Q: What chemical problem does this site on the DUF3060 domain-containing protein from Sphingomonadaceae pose?

A: Its strands and loops are rich in glycine, alanine and serine, so a binder has few large side chains to grip. All structures and outcomes here are computed, and none comes from an assay.

Q: The target sequence is: MMLICTVLATATLSGASAAQTTFEGAGQESRLDCDGGEAHITGASNRITVDGPCELLSVEGAGNIVSVDLSAKSAIRVVGSSNRITWRAPEKARPRISSTGAGNSIRRAQ

The starting minibinder is: SSESVLVSLLVTFAISPNRRGAKLVVKLIRKMPPPFQKRIIENLKKVRDDFEGSDDDEFKAAAKILAEIIKLLENGDDDDD

Take a design with arginine in place of the binder's Ser4, threonine in place of Ser8 and histidine in place of Asp50. Is it a poorer binder than the start?

A: Yes, it is predicted to be poorer. Neither can be placed reliably on the target, so contacts offer no explanation. The start remains the reference, meaning the best design so far, on which each new one is built.

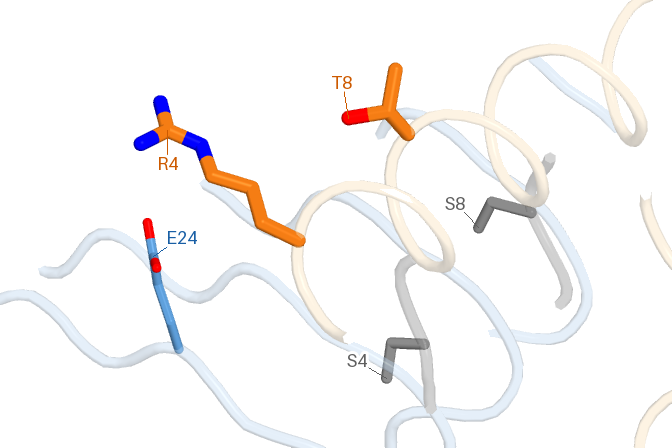
Arginine at 4 and threonine at 8 near target Glu24, with the old binder overlaid on the new pose, old side chains gray, new ones orange and target residues blue. Dashes in these pictures mark polar contacts in a single prediction; only those that persist from model to model count as bonds in the text.

Q: With serine in place of Lys31, in helix 2, which binds more tightly, the variant or the reference?

A: The reference, by prediction. A long, positive side chain becomes a short, neutral one, but with both poses uncertain the cause is unclear.

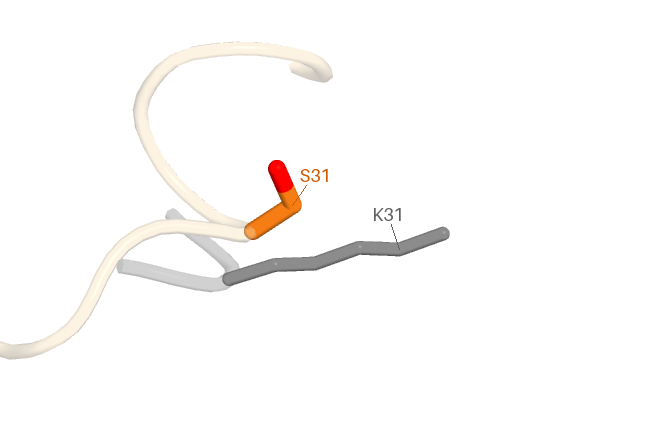
Serine in place of Lys31, with the old binder overlaid on the new pose and no target residue near enough to draw.

Q: Should phenylalanine in place of Val47, in helix 3, bind worse than the reference?

A: Yes, the prediction is worse. The bulkier ring yields no dependable pose either, so no contact can be blamed.

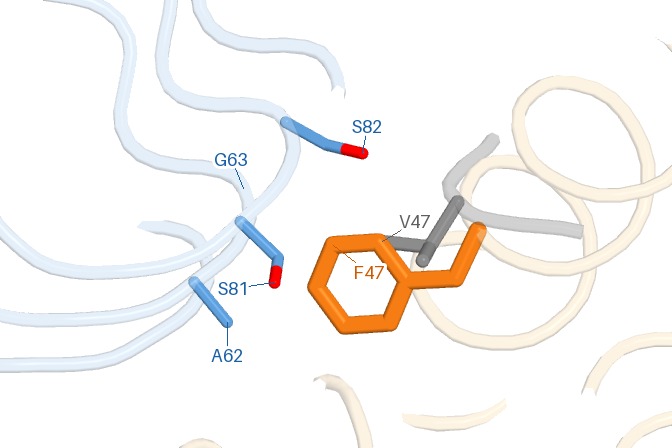
Phenylalanine in place of Val47 beside target Ala62, Gly63, Ser81 and Ser82, with the old binder overlaid on the new pose.

Q: Is asparagine in place of Asp50, also in helix 3, expected to increase affinity?

A: Yes, a large increase is expected. A credible pose appears, with Asn50 hydrogen bonding to both the backbone and the side chain of target Ser45. Asparagine is about the size of aspartate but is neutral and can donate hydrogen bonds, which probably suits this uncharged loop. This design becomes the reference.

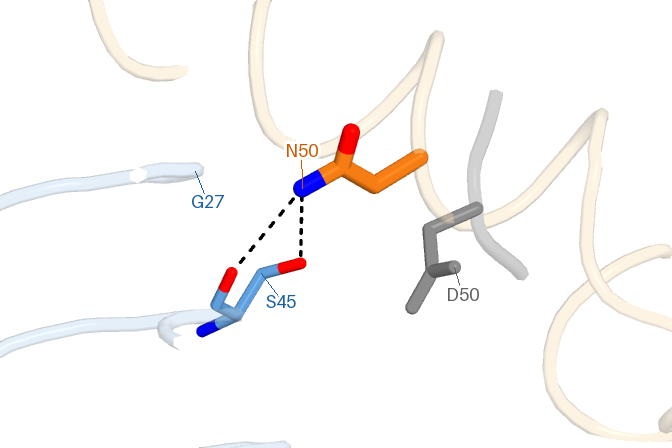
Asparagine in place of Asp50, with target Gly27 and Ser45.

Q: Does glutamate in place of Asp56, in a loop, make a better binder?

A: No, it is predicted to be about the same. Either acid forms a salt bridge with target Arg84. Binder Glu58 gains a hydrogen bond to target Ser82, while binder Phe59 loses contact with Arg84. The loop seems to tolerate either length, and Asp56 stays.

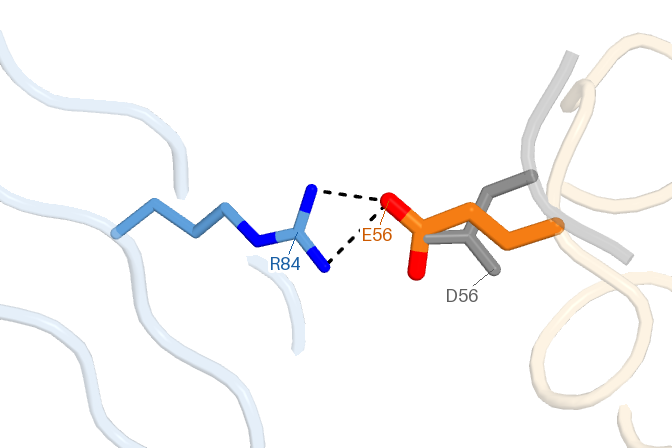
Glutamate in place of Asp56, with target Arg84.

Q: Is the design with histidine in place of Lys46, in helix 3, a poorer binder?

A: Yes, poorer in the predictions. Lysine rests against target Ala26, whereas histidine only grazes Ala26, Gly27 and Gln28. A flexible chain may settle on this surface more easily than a short, rigid ring. Lys46 stays.

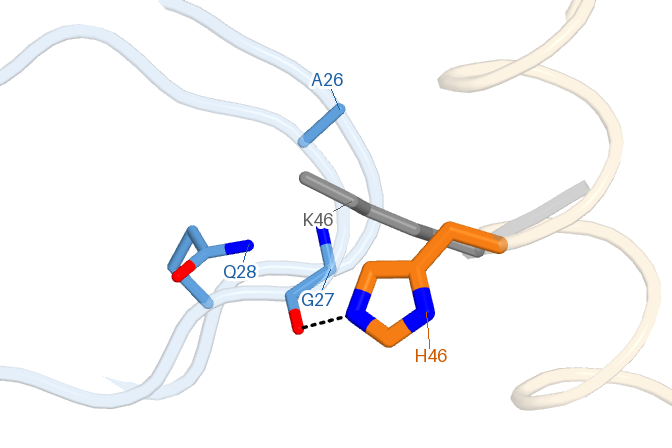
Histidine in place of Lys46, with target Ala26, Gly27 and Gln28.

Q: Compare isoleucine in place of Ser4, in helix 1, with the reference. Which binds more tightly?

A: The variant, by a wide predicted margin. Serine touches and hydrogen bonds to target Glu24. Isoleucine gives up that bond but lies across Glu24, Gly25 and Thr42, and covering this shallow patch is plausibly worth more. Binder Glu58 also gains a hydrogen bond to target Ser82, and Phe59 meets target Gly63. The new reference carries Ile4 and Asn50.

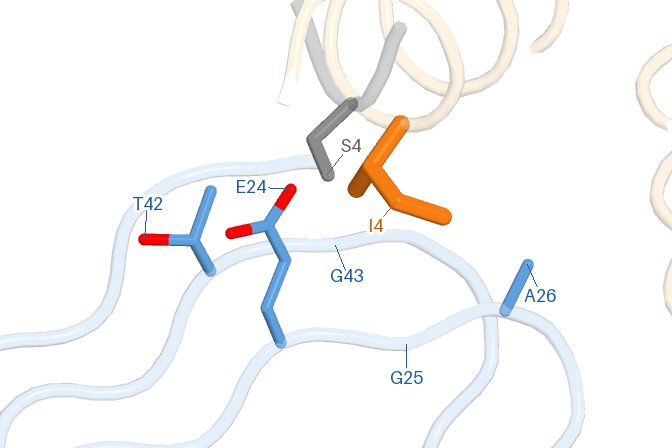
Isoleucine in place of Ser4, with target Glu24, Gly25 and Thr42.

Q: Should aspartate in place of Thr12, in helix 1, bind worse?

A: Yes, it is modelled as worse. Threonine only brushes target Ala62 and Ser81, while aspartate hydrogen bonds to Ser81. That bond may not repay the cost of drawing a charge partly out of water. Thr12 stays.

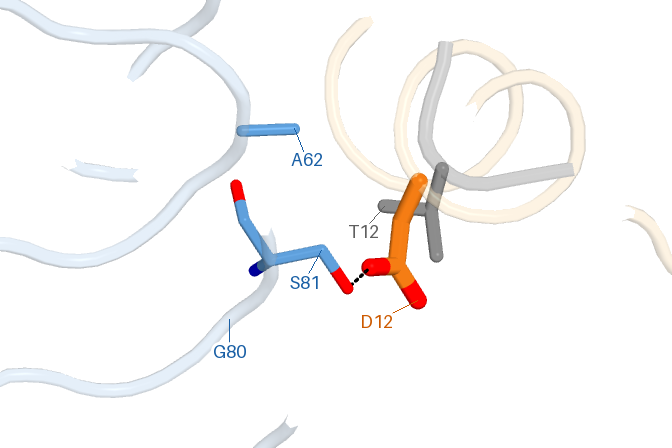
Aspartate in place of Thr12, with target Ala62, Gly80 and Ser81.

Q: Are glutamine in place of Ile4, arginine in place of Ser8 and methionine in place of Asn43 together expected to increase affinity?

A: No, a decrease is expected. Gln4 keeps contact with target Glu24 and Gly25 but loses Thr42. Arg8 trades serine's hydrogen bond to the target's Gly43 backbone for a salt bridge with Glu24 and contact with Thr42 and Gly43. Met43, like asparagine, touches target Ala26. Binder Glu58 gains a salt bridge with target Arg84, while Ser1 loses a hydrogen bond to Glu24. The new charge pairs do not rescue the set, no single replacement can be blamed, and none is kept.

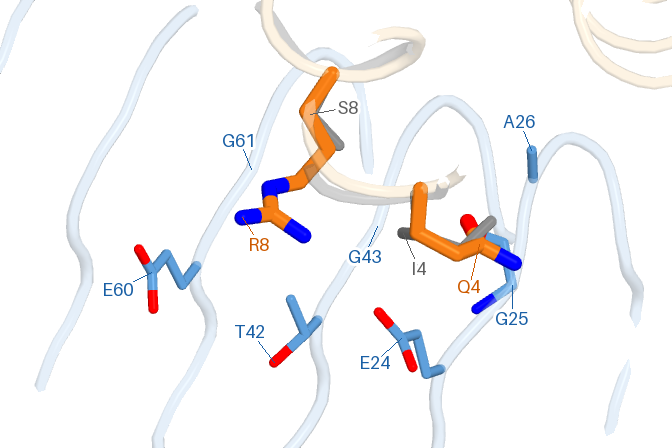
Glutamine at 4 and arginine at 8, with target Glu24, Gly25, Thr42 and Gly43.

Q: Does isoleucine in place of Val11, in helix 1, make a better binder?

A: No, a far worse one, by prediction. Valine sits against target Ala44 and Ala62, but isoleucine retains only Ala62. Binder Val47 also loses Ala44, and Asn50 loses its bond to the target's Ser45 backbone. One extra carbon seems enough to wedge a close fit apart. Val11 stays.

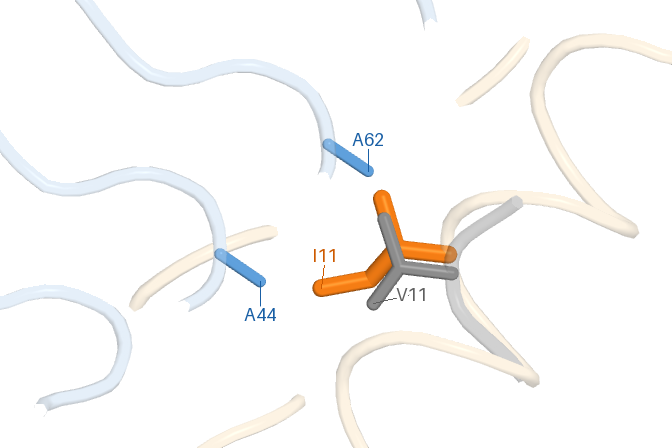
Isoleucine in place of Val11, with target Ala44 and Ala62.

Q: Is a design with aspartate in place of Asn43, isoleucine in place of Phe51 and aspartate in place of Glu58 a poorer binder?

A: Yes, much poorer in the model. Asp43 still meets target Ala26, but Ile51 hardly reaches target Ser45, where phenylalanine rested, and the shorter Asp58 loses the hydrogen bond to target Ser82. Binder Asn50 loses its bond to the Ser45 side chain, and Phe59 leaves target Gly63. Thr12 and Asn50 do gain contacts with target Ser81 and Gly27, respectively. Lost reach may matter, though the replacements cannot be separated. The reference stands.

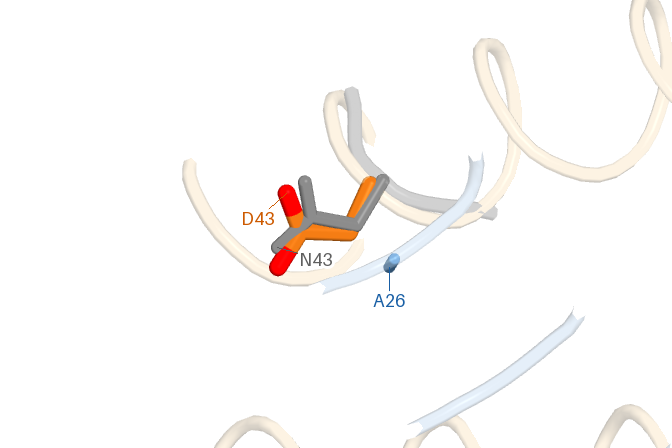
Aspartate in place of Asn43, with target Ala26.

Q: With threonine in place of Ser2, leucine in place of Ile15 and arginine in place of the binder's Leu24, which binds more tightly, variant or reference?

A: The variant is predicted to. Binder positions 2 and 24 have no lasting target contact before or after. In helix 1, Leu15 keeps isoleucine's contact with target Ser82 and adds Ala62. Binder Glu58 gains a salt bridge with target Arg84, while Phe59 leaves Ser82. Leucine's shape may fit better, but no design isolates it. All three replacements enter the new reference.

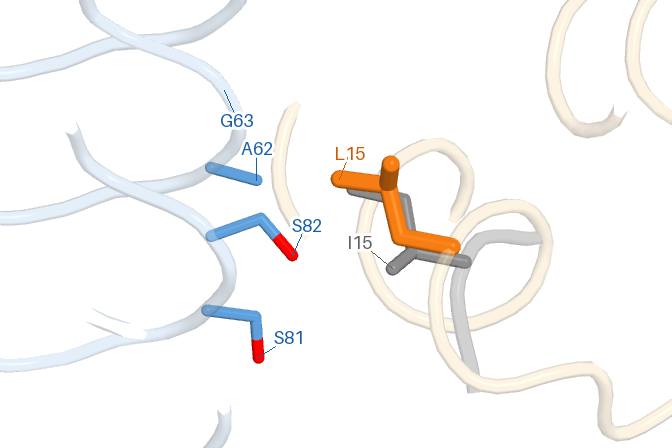
Leucine in place of Ile15, with target Ala62, Gly63, Ser81 and Ser82.

Q: Should threonine in place of Ser1, proline in place of Phe51 and lysine in place of Glu58 bind worse?

A: Yes, far worse is the prediction, and the pose becomes unreliable. In the reference, Ser1 hydrogen bonds to target Glu24, Phe51 leans on Ser45, and Glu58 engages Ser82 and Arg84. Proline could disrupt helix 3 and lysine could repel Arg84, but neither is examined alone. The set is dropped.

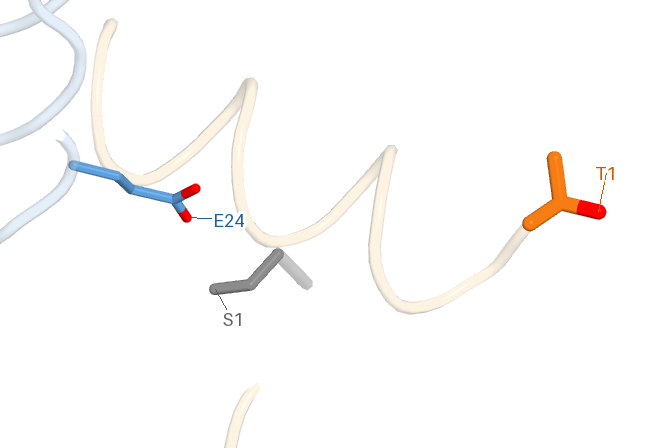
Threonine in place of Ser1 near target Glu24, with the variant overlaid on the earlier design's pose.

Q: Is valine in place of Thr12 expected to increase affinity?

A: No, a decrease is expected. Valine turns threonine's glancing contact with target Ser81 into a firmer one, and binder Phe59 regains target Ser82, so the contacts do not explain the loss. Since aspartate also fares worse, this position may prefer a side chain that is polar yet neutral. Thr12 stays.

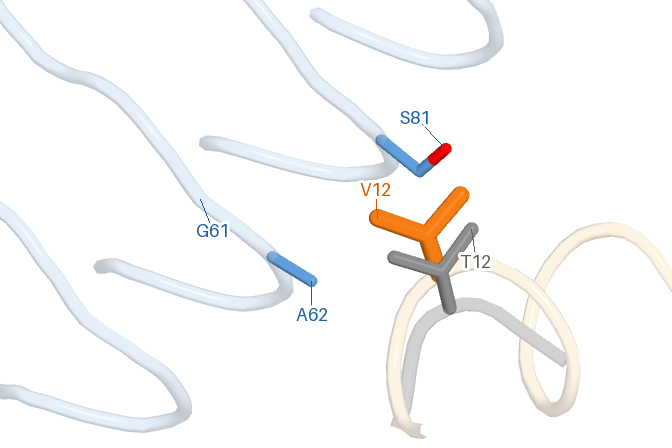
Valine in place of Thr12, with target Gly61, Ala62 and Ser81.

Q: Does alanine in place of Ser8, in helix 1, make a better binder?

A: No, it is computed to be about the same. The hydrogen bond to the target's Gly43 backbone gives way to light contact with Gly43, Ala44, Gly61 and Ala62. That bond appears dispensable when the side chain stays small. Ser8 is retained.

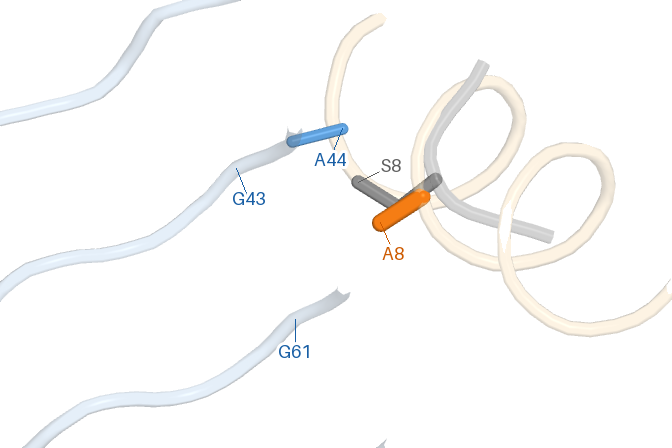
Alanine in place of Ser8, with target Gly43, Ala44 and Gly61.

Q: Is the design with alanine in place of Asp77, in the acidic tail, a poorer binder?

A: No, it is predicted to be equivalent. Neither residue holds any contact with the target, which probably explains it. Asp77 stays.

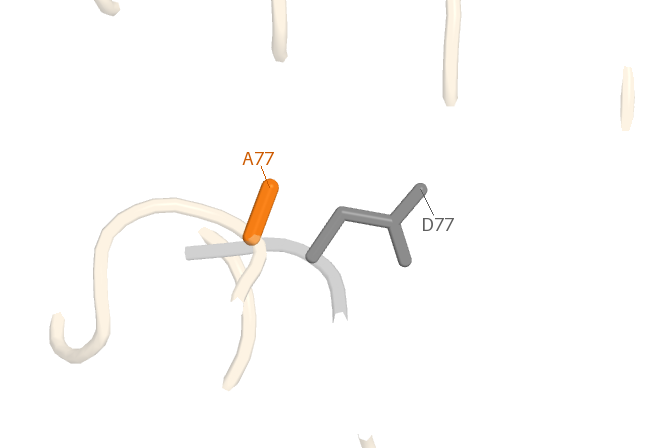
Alanine in place of Asp77, with no target residue near enough to draw.

Q: Compare the reference with glutamate in place of Ser1, serine in place of Val7 and glycine in place of Asp56. Which binds more tightly?

A: The reference, by a large predicted margin. Glu1 keeps the backbone hydrogen bond to target Glu24 but loses the side-chain bond and brings like charges together. Ser7 loses valine's light touch on target Ala26 and Ala44, and Gly56 cannot form the salt bridge with target Arg84. Binder Glu58 loses its bridge too, while Val47 and Phe51 leave target Ala26 and Ser45, respectively. Any of the replacements could contribute, and none is kept.

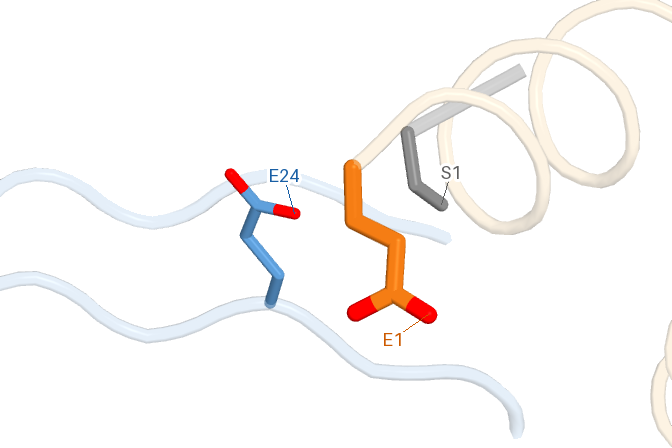
Glutamate in place of Ser1, with target Glu24.

Q: Which design is best overall?

A: The one carrying Thr2, Ile4, Leu15, Arg24 and Asn50. It is predicted to bind far better than the start, with a confidently modelled interface.

Its sequence is: STEIVLVSLLVTFALSPNRRGAKRVVKLIRKMPPPFQKRIIENLKKVRDNFEGSDDDEFKAAAKILAEIIKLLENGDDDDD

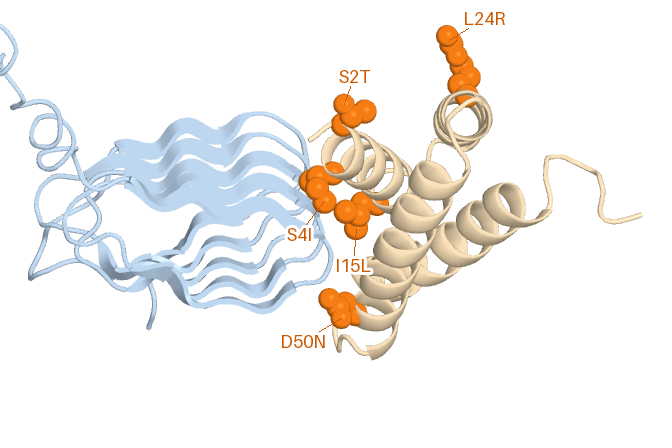
The whole final complex, with the target pale blue, the binder pale orange and side chains that differ from the start as orange spheres.

Q: What does this target want from a binder?

A: The predictions favor closely fitted nonpolar side chains along helix 1: Ile4 over target Glu24 and Gly25, Val11 against Ala44 and Ala62, and Leu15, with less certain credit, against Ala62 and Ser82. Serine or alanine serves at binder position 8, and threonine at 12.

In helix 3, they favor neutral Asn50, hydrogen bonding to target Gly27 and Ser45, and lysine over histidine at 46. Binder Asn43, Val47 and Phe51 cover the target's Ala26, Ala44 and Ser45 between them.

The target's charges find partners in the best design: Ser1 hydrogen bonds to Glu24, while Asp56 and Glu58 pair with Arg84, and Phe59 lies against Gly63 and Arg84. Either acid works at 56.

The predictions disfavor extra bulk at 11 and aspartate at 12 or 50. Combined replacements also caution against an acid facing target Glu24, proline in helix 3, and removing the acids near Arg84. An added hydrogen bond or salt bridge does not by itself guarantee better predicted binding.